# Substitutions in a nanobody designed against a DUF3024 protein

The starting design is a nanobody modelled against a DUF3024 domain-containing protein from Enterobacterales, where it sits across several strands and the C-terminal loop.

Target sequence: MIFTDLELQDIKRCMDLFLSKRRPAENLRHENDLSYRITGHDIDIFELHASDEGKKPKMVEQPSIKVTYVEDTKQWTLYWMRPNAEWHLYQDDAVPSFSIAMRIVDRDEFGCFFG

Starting nanobody: QVQLQESGGGLVQPGGSLRLSCAASGFTVSSYRMYWVRQAPEKGLEWVSVIPRKGGFAYYADSVKGRFTVSRDNAKNTLYLQMNSLKPEDAAQYYCAKNKGILGGLLNLVRGQGTQVTVSS

Modelled complex:
Amino acid sequence: MIFTDLELQDIKRCMDLFLSKRRPAENLRHENDLSYRITGHDIDIFELHASDEGKKPKMVEQPSIKVTYVEDTKQWTLYWMRPNAEWHLYQDDAVPSFSIAMRIVDRDEFGCFFG
Amino acid sequence: QVQLQESGGGLVQPGGSLRLSCAASGFTVSSYRMYWVRQAPEKGLEWVSVIPRKGGFAYYADSVKGRFTVSRDNAKNTLYLQMNSLKPEDAAQYYCAKNKGILGGLLNLVRGQGTQVTVSS
Repeated sequence: MIFTDLELQDIKRCMDLFLSKRRPAENLRHENDLSYRITGHDIDIFELHASDEGKKPKMVEQPSIKVTYVEDTKQWTLYWMRPNAEWHLYQDDAVPSFSIAMRIVDRDEFGCFFG
Repeated sequence: QVQLQESGGGLVQPGGSLRLSCAASGFTVSSYRMYWVRQAPEKGLEWVSVIPRKGGFAYYADSVKGRFTVSRDNAKNTLYLQMNSLKPEDAAQYYCAKNKGILGGLLNLVRGQGTQVTVSS
């Protein structure tokens, strides 16, 4: 048990807001969608893509954004997935809350997350 | 409609240089994250570089870091890849690409027909 119930509630609230702004319309989600997964102190945000190369249809995950709670400092670090399939720090400075991290993602000041 | 057209490939000796161009139409190159990728025979697509839509810094695969430089000319709506100190392992079909997805990545790219780079003695 890594996060408390209250901490999980706050994370899920932030993610609900993020997804409400960014998910495609419901009728398009079978082709392309966004989701997330909480594993330990990591919140992984990924895109789902339909795969249809002559095989059974399936959704393939493409990891994109990772937000990590660092317990020693009680701060959050933000990573983006480089195309070589490696996580890279988005910025050197950690932030004090998950909601601040997600506002930085939404702003996408350096153009690393969207597009 | 979105189109990308690569050019500037050719035959070069090891240690030589080439500059690839990518002419874009149907969208403004500076408004999107742009990629260079390559494909050698019998291999999947390999990422080479990415330039964020705001510019200012680019990222490179470790295999090309220090040798390749991506740039963008907004007035010509064109992306460039300067390739120096070319090695035989750089031989490939090179493509510029734009992501079609919501978040960045290689699974959902629009790319052109590519331009062939051959490195031989």

Numbering runs sequentially along each chain, without an antibody scheme. The nanobody's I102 and L103, in CDR3, lie against target L34 and F114. CDR1 and CDR2 meet the target's tail, F110 to G115, while nanobody Y35, W47 and L106 surround target P83.

Every structure and binding outcome here is computed, not measured. Each variant is made from and compared with the working design, the best so far.

## R33S and R53F

What happens when arginines in CDR1 and CDR2 become serine and phenylalanine? Computed binding goes down, and no reliable pose emerges. R53 only grazed target F114, whereas R33 hydrogen-bonded to the backbone of target G111 and C112. Serine is probably too short for that, though the two effects cannot be separated.

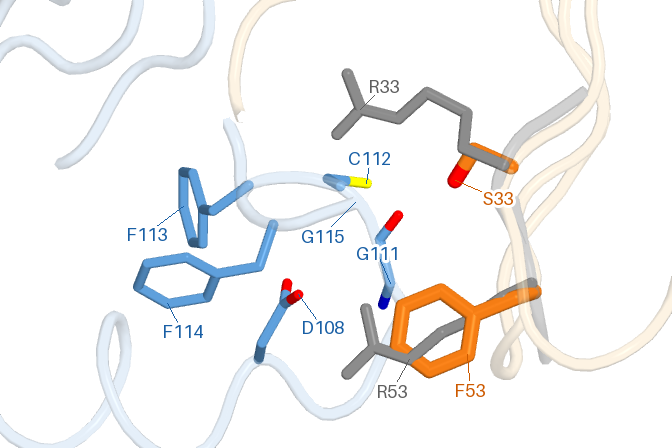
R33S and R53F laid onto the earlier pose, with old side chains gray, new ones orange, and target D108 and G111 to G115 blue. These views use one predicted model apiece and draw its polar contacts as dashes; the text follows the consensus of the predictions, so the two can differ.

## G104T and L107Q

How do threonine and glutamine fare in CDR3? The pair is predicted to weaken binding, leaving the placement uncertain. G104 made a backbone hydrogen bond with target F113, and L107 rested against target H49 and Q62. Branched threonine may distort the loop, or polar glutamine may pack less well.

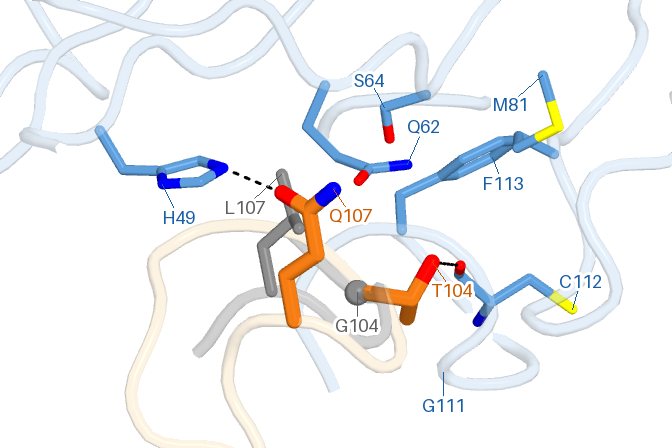
G104T and L107Q near target H49, Q62 and F113.

## F57L and Y59F

What if CDR2 gives up one ring and one hydroxyl? Computed binding stays about level, so neither is adopted. L57 loses contact with target F110, while F59 still lies against target W80, suggesting that the hydroxyl is dispensable here.

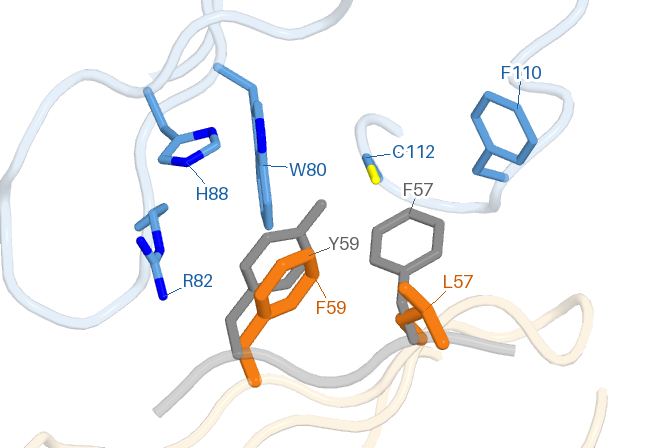
F57L and Y59F beside target W80 and F110.

## L103F and G105F

What do two phenylalanines do in CDR3? Predicted binding hardly moves, and the start remains the working design. F103 reaches target R22 and P24, and F105 takes over its contact with target S64. Losing G104's bond to target F113 may offset these gains.

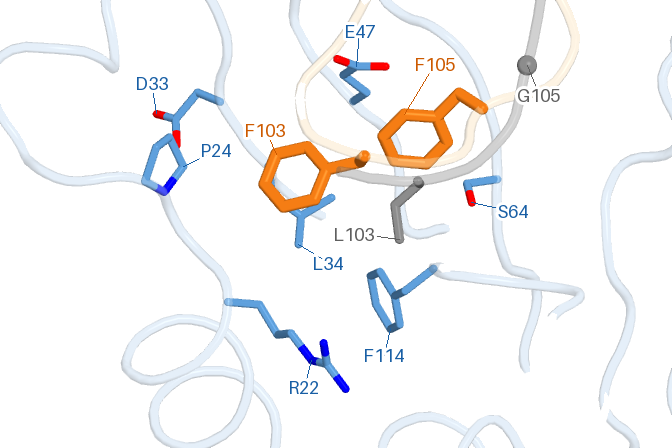
L103F and G105F among target R22, P24, L34 and S64.

## F57L and Y59R

Suppose L57 is paired with arginine at 59? Computed binding falls, with no dependable pose. Only position 59 differs from the neutral F57L and Y59F design, so a flexible, charged chain seems a poor replacement for a ring against target W80.

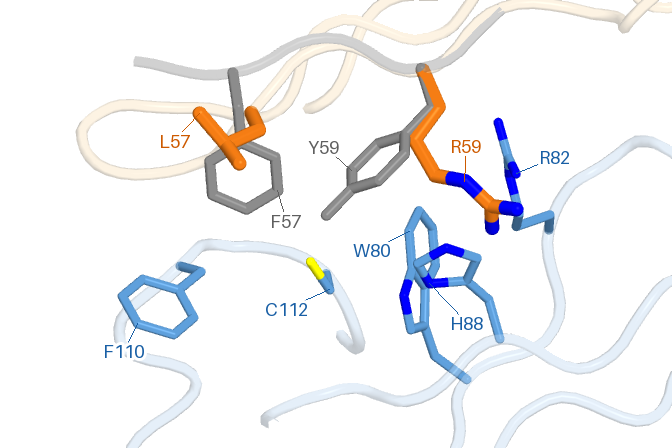
F57L and Y59R laid onto the earlier pose, near target W80, R82 and F110.

## R33Y

Can tyrosine stand in for the CDR1 arginine? This substitution is predicted to weaken binding, and the pose is unresolved. Arginine offers several hydrogen-bond donors to the backbone of the target's tail, which one hydroxyl probably cannot match.

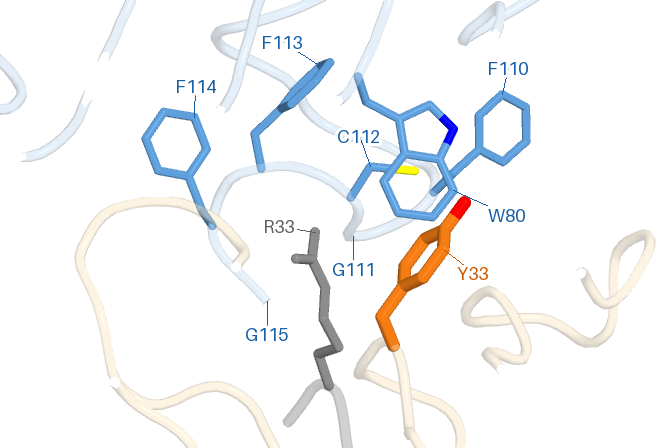
R33Y beside target W80 and F110 to G115.

## L103F and N108S

What if F103 comes with serine farther along CDR3? Computed binding goes up, making this the working design. F103 keeps target L34 and F114 but loses a backbone bond to target E47, and S108 only brushes target H49. Elsewhere, R33 and Y59 gain bonds to the backbone of target G115 and F110, respectively. Neither substitution can claim the gain alone.

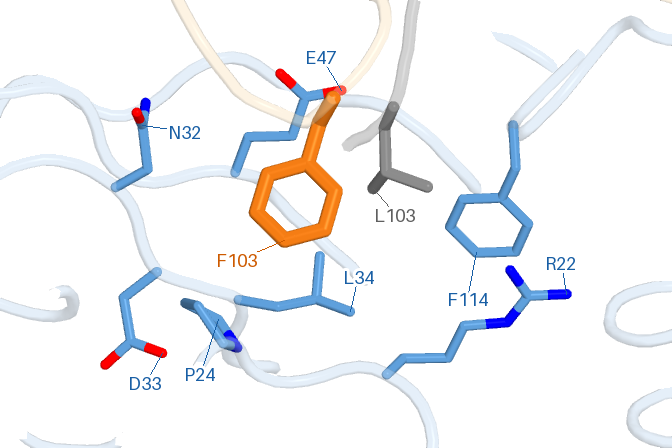
L103F among target L34, E47 and F114.

## R33N and S108A

How about smaller residues at 33 and 108? Predicted binding drops, and the nanobody cannot be placed reliably. S108 had little contact to lose, so the likelier cause is asparagine falling short of the target backbone at G111, C112 and G115.

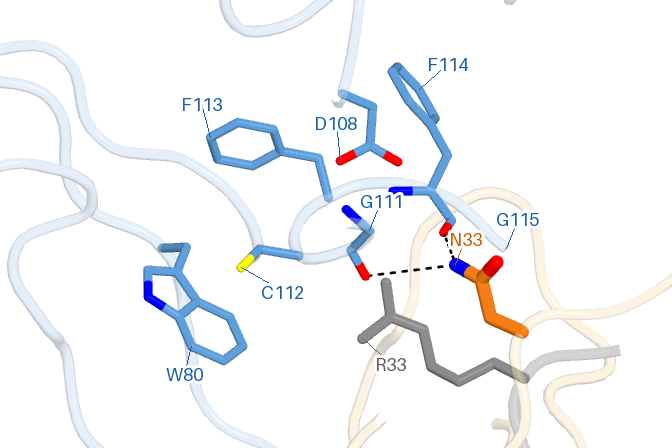
R33N near target G111, C112 and G115.

## F57I

Does isoleucine suit CDR2 position 57? It is predicted to weaken binding sharply, with no trustworthy pose. F57 leaned on target F110, but an earlier leucine design lost that contact at no evident cost. Isoleucine's branching next to the backbone may be the difficulty.

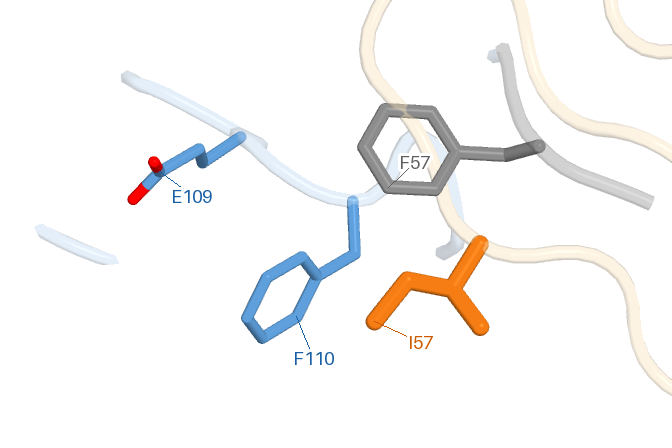
F57I beside target E109 and F110.

## K54R

Are lysine and arginine interchangeable in this CDR2 position? Computed binding goes down. K54 lay against target E109, whereas R54 merely skims target R107, D108, G111 and G115, and R33 loses its bond to target G115. Positive charge alone appears insufficient.

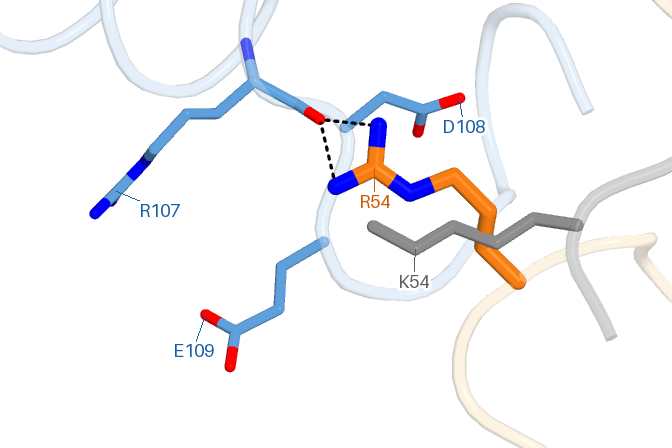
K54R near target R107, D108 and E109.

## R33F and L107E

What follows from a ring at 33 and an acid at 107? Computed binding falls steeply, leaving no credible pose. Phenylalanine's side chain cannot donate arginine's hydrogen bonds to the target's tail, and glutamate puts charge where leucine touched target Q62. Either could contribute.

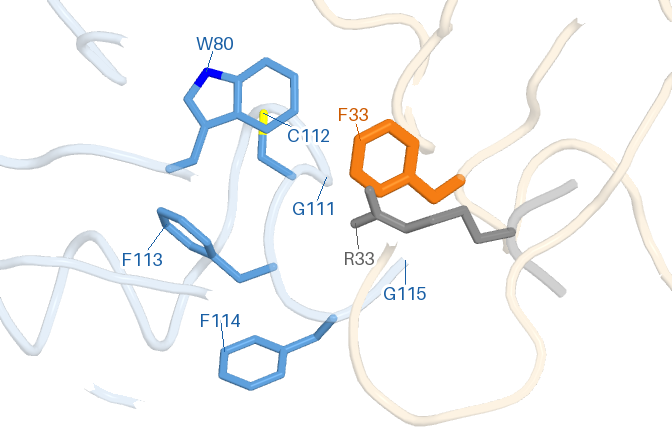
R33F beside target W80 and G111 to G115.

## K54H

And histidine at 54? It is predicted to weaken binding, and the placement is unclear. Shorter and mostly uncharged, histidine probably cannot reproduce lysine's fit against acidic target E109.

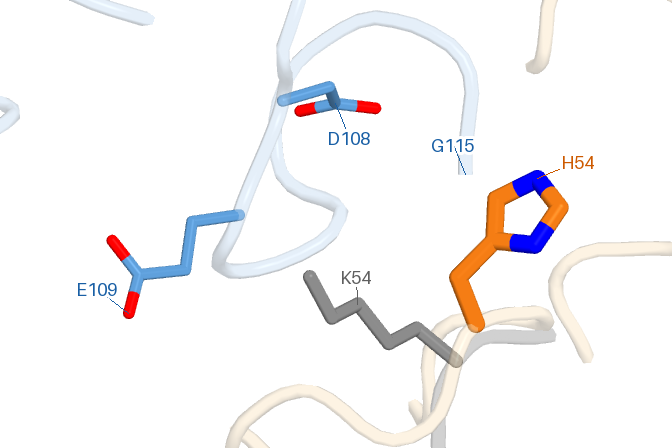
K54H near target D108, E109 and G115.

## F57I and L107E

How do these CDR2 and CDR3 substitutions behave together? Predicted binding is far weaker, without a settled pose. They replace the side chains that met target F110 and Q62. Since F57I alone causes a large drop, glutamate's share remains unknown.

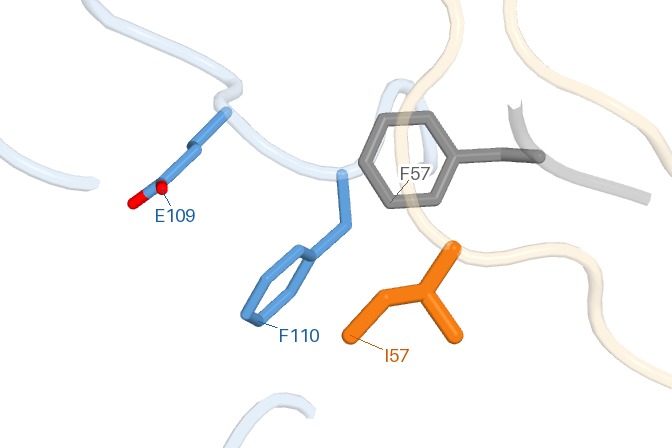
F57I with target E109 and F110.

## V50L and F103Y

What comes of slightly enlarging a residue each in CDR2 and CDR3? The pair is predicted to strengthen binding, and both are carried forward. L50 reaches target W80, where valine had no lasting contact. Y103 hydrogen-bonds to the backbone of target R22 and adds contact with target P24, N32 and D33. Both plausibly help.

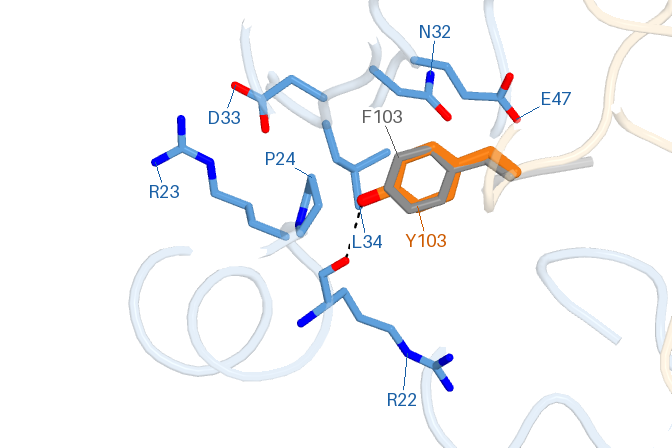
F103Y among target R22, P24, N32 and D33.

## Y35F and L107I

Do conservative exchanges in CDR1 and CDR3 matter? Computed binding is essentially unchanged, and they are set aside. F35 covers target P83 as tyrosine did, while I107 keeps target Q62 and adds H49. A ring and an aliphatic chain, respectively, seem sufficient.

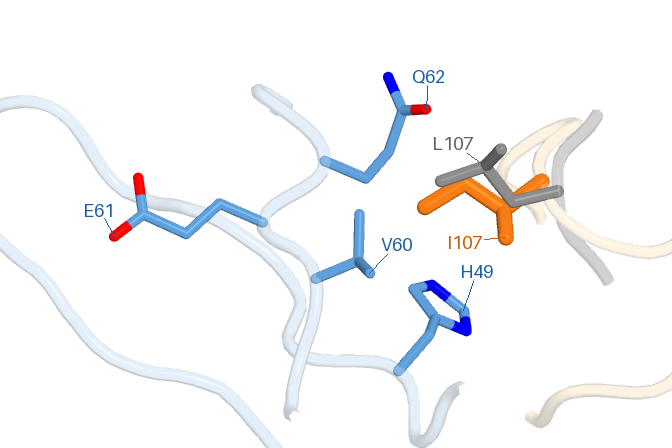
L107I beside target H49 and Q62.

## I102E

What does a negative charge do at CDR3 position 102? Predicted binding holds steady, and isoleucine stays. I102 touched target P24 and bonded through its backbone to target N32, while glutamate makes no persistent contact. The contacts do not explain why this costs so little.

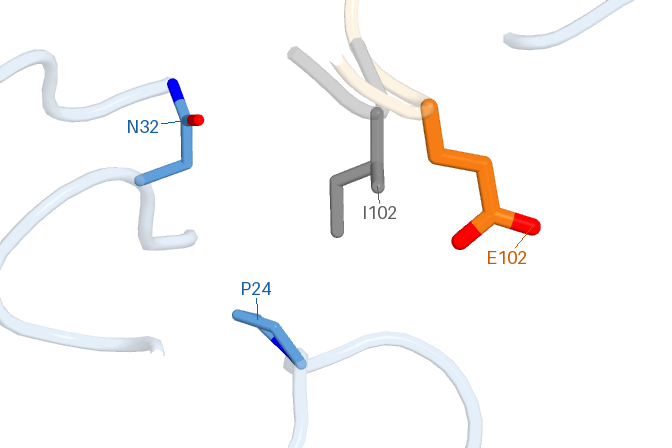
I102E near target P24 and N32.

## Y103L and G104N

What if leucine returns to 103, with asparagine beside it? Computed binding rises, and both enter the working design. L103 gives up the bond to target R22 but regains target S64, F113 and a backbone bond to E47. N104 bonds to the backbone of target M81, C112 and F113. Asparagine may anchor the loop, although its effect is not isolated.

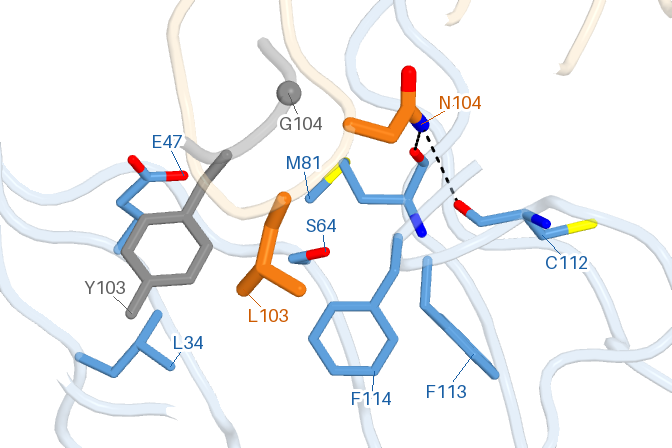
Y103L and G104N among target E47, S64, M81, C112 and F113.

## Y59M

Can methionine take this CDR2 tyrosine's place? Computed binding goes down markedly. M59 still touches target W80 and C112, but the bond to the backbone of target F110 disappears, as does N104's to target M81. Since phenylalanine was tolerated earlier, the ring may matter more than the hydroxyl.

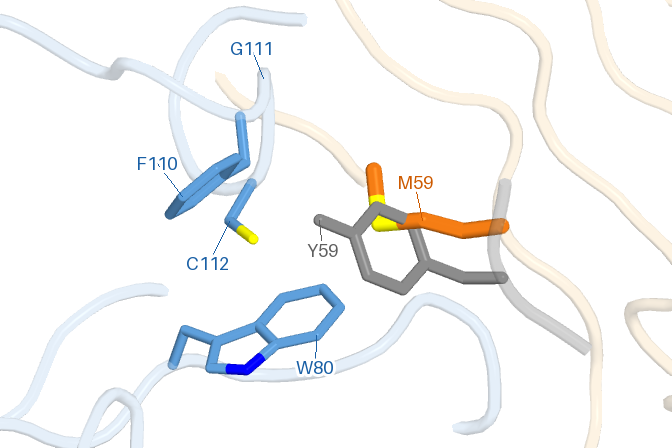
Y59M beside target W80, F110 and C112.

## P52L

How does leucine compare with proline in CDR2? It is predicted to strengthen binding and is kept. Contact shifts from target G111 and G115 to C112, while R33 gains bonds to the backbone of target G111 and G115. Removing the rigid proline may let the loops settle around the target's tail.

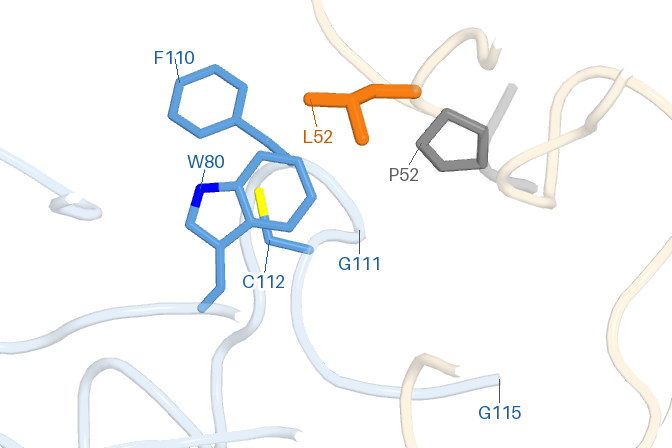
P52L near target G111, C112 and G115.

## What this target wants from a binder

The best design carries V50L, P52L, G104N and N108S, and its predicted binding is far stronger than the start's.

Final nanobody: QVQLQESGGGLVQPGGSLRLSCAASGFTVSSYRMYWVRQAPEKGLEWVSLILRKGGFAYYADSVKGRFTVSRDNAKNTLYLQMNSLKPEDAAQYYCAKNKGILNGLLSLVRGQGTQVTVSS

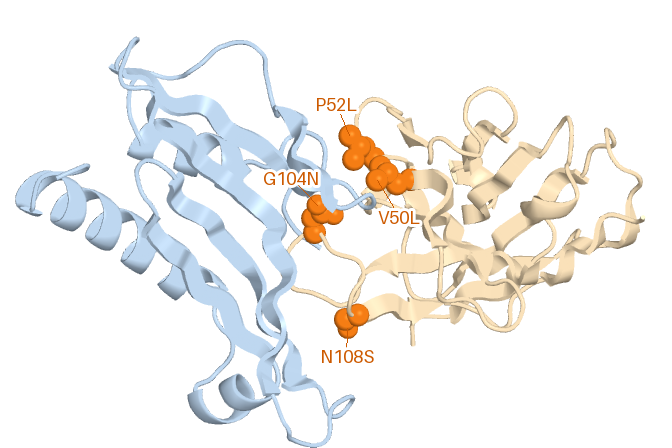
The final complex, with the target pale blue, the nanobody pale orange and side chains that differ from the start as orange spheres.

The predictions favor hydrogen bonds to the backbone of the target's tail, above all from nanobody R33, since every design replacing it fares worse. In the final model, N104 bridges the target backbone at M81 and F113, while nanobody R53 and K54 form salt bridges with target D108 and E109.

Around these polar contacts, they favor hydrophobic packing: an aromatic ring at 59 against target W80, L52 against target C112, and Y35, W47, L50 and L106 around target P83. Position 103 covers target L34 and F114 with leucine or an aromatic residue, leucine or isoleucine suits 107, and 102 appears more forgiving.

They argue against replacing R33, placing isoleucine at 57, exchanging K54 for arginine or histidine, and removing the ring at 59. T104 and polar residues at 107 are also suspect, though they appear only alongside other substitutions.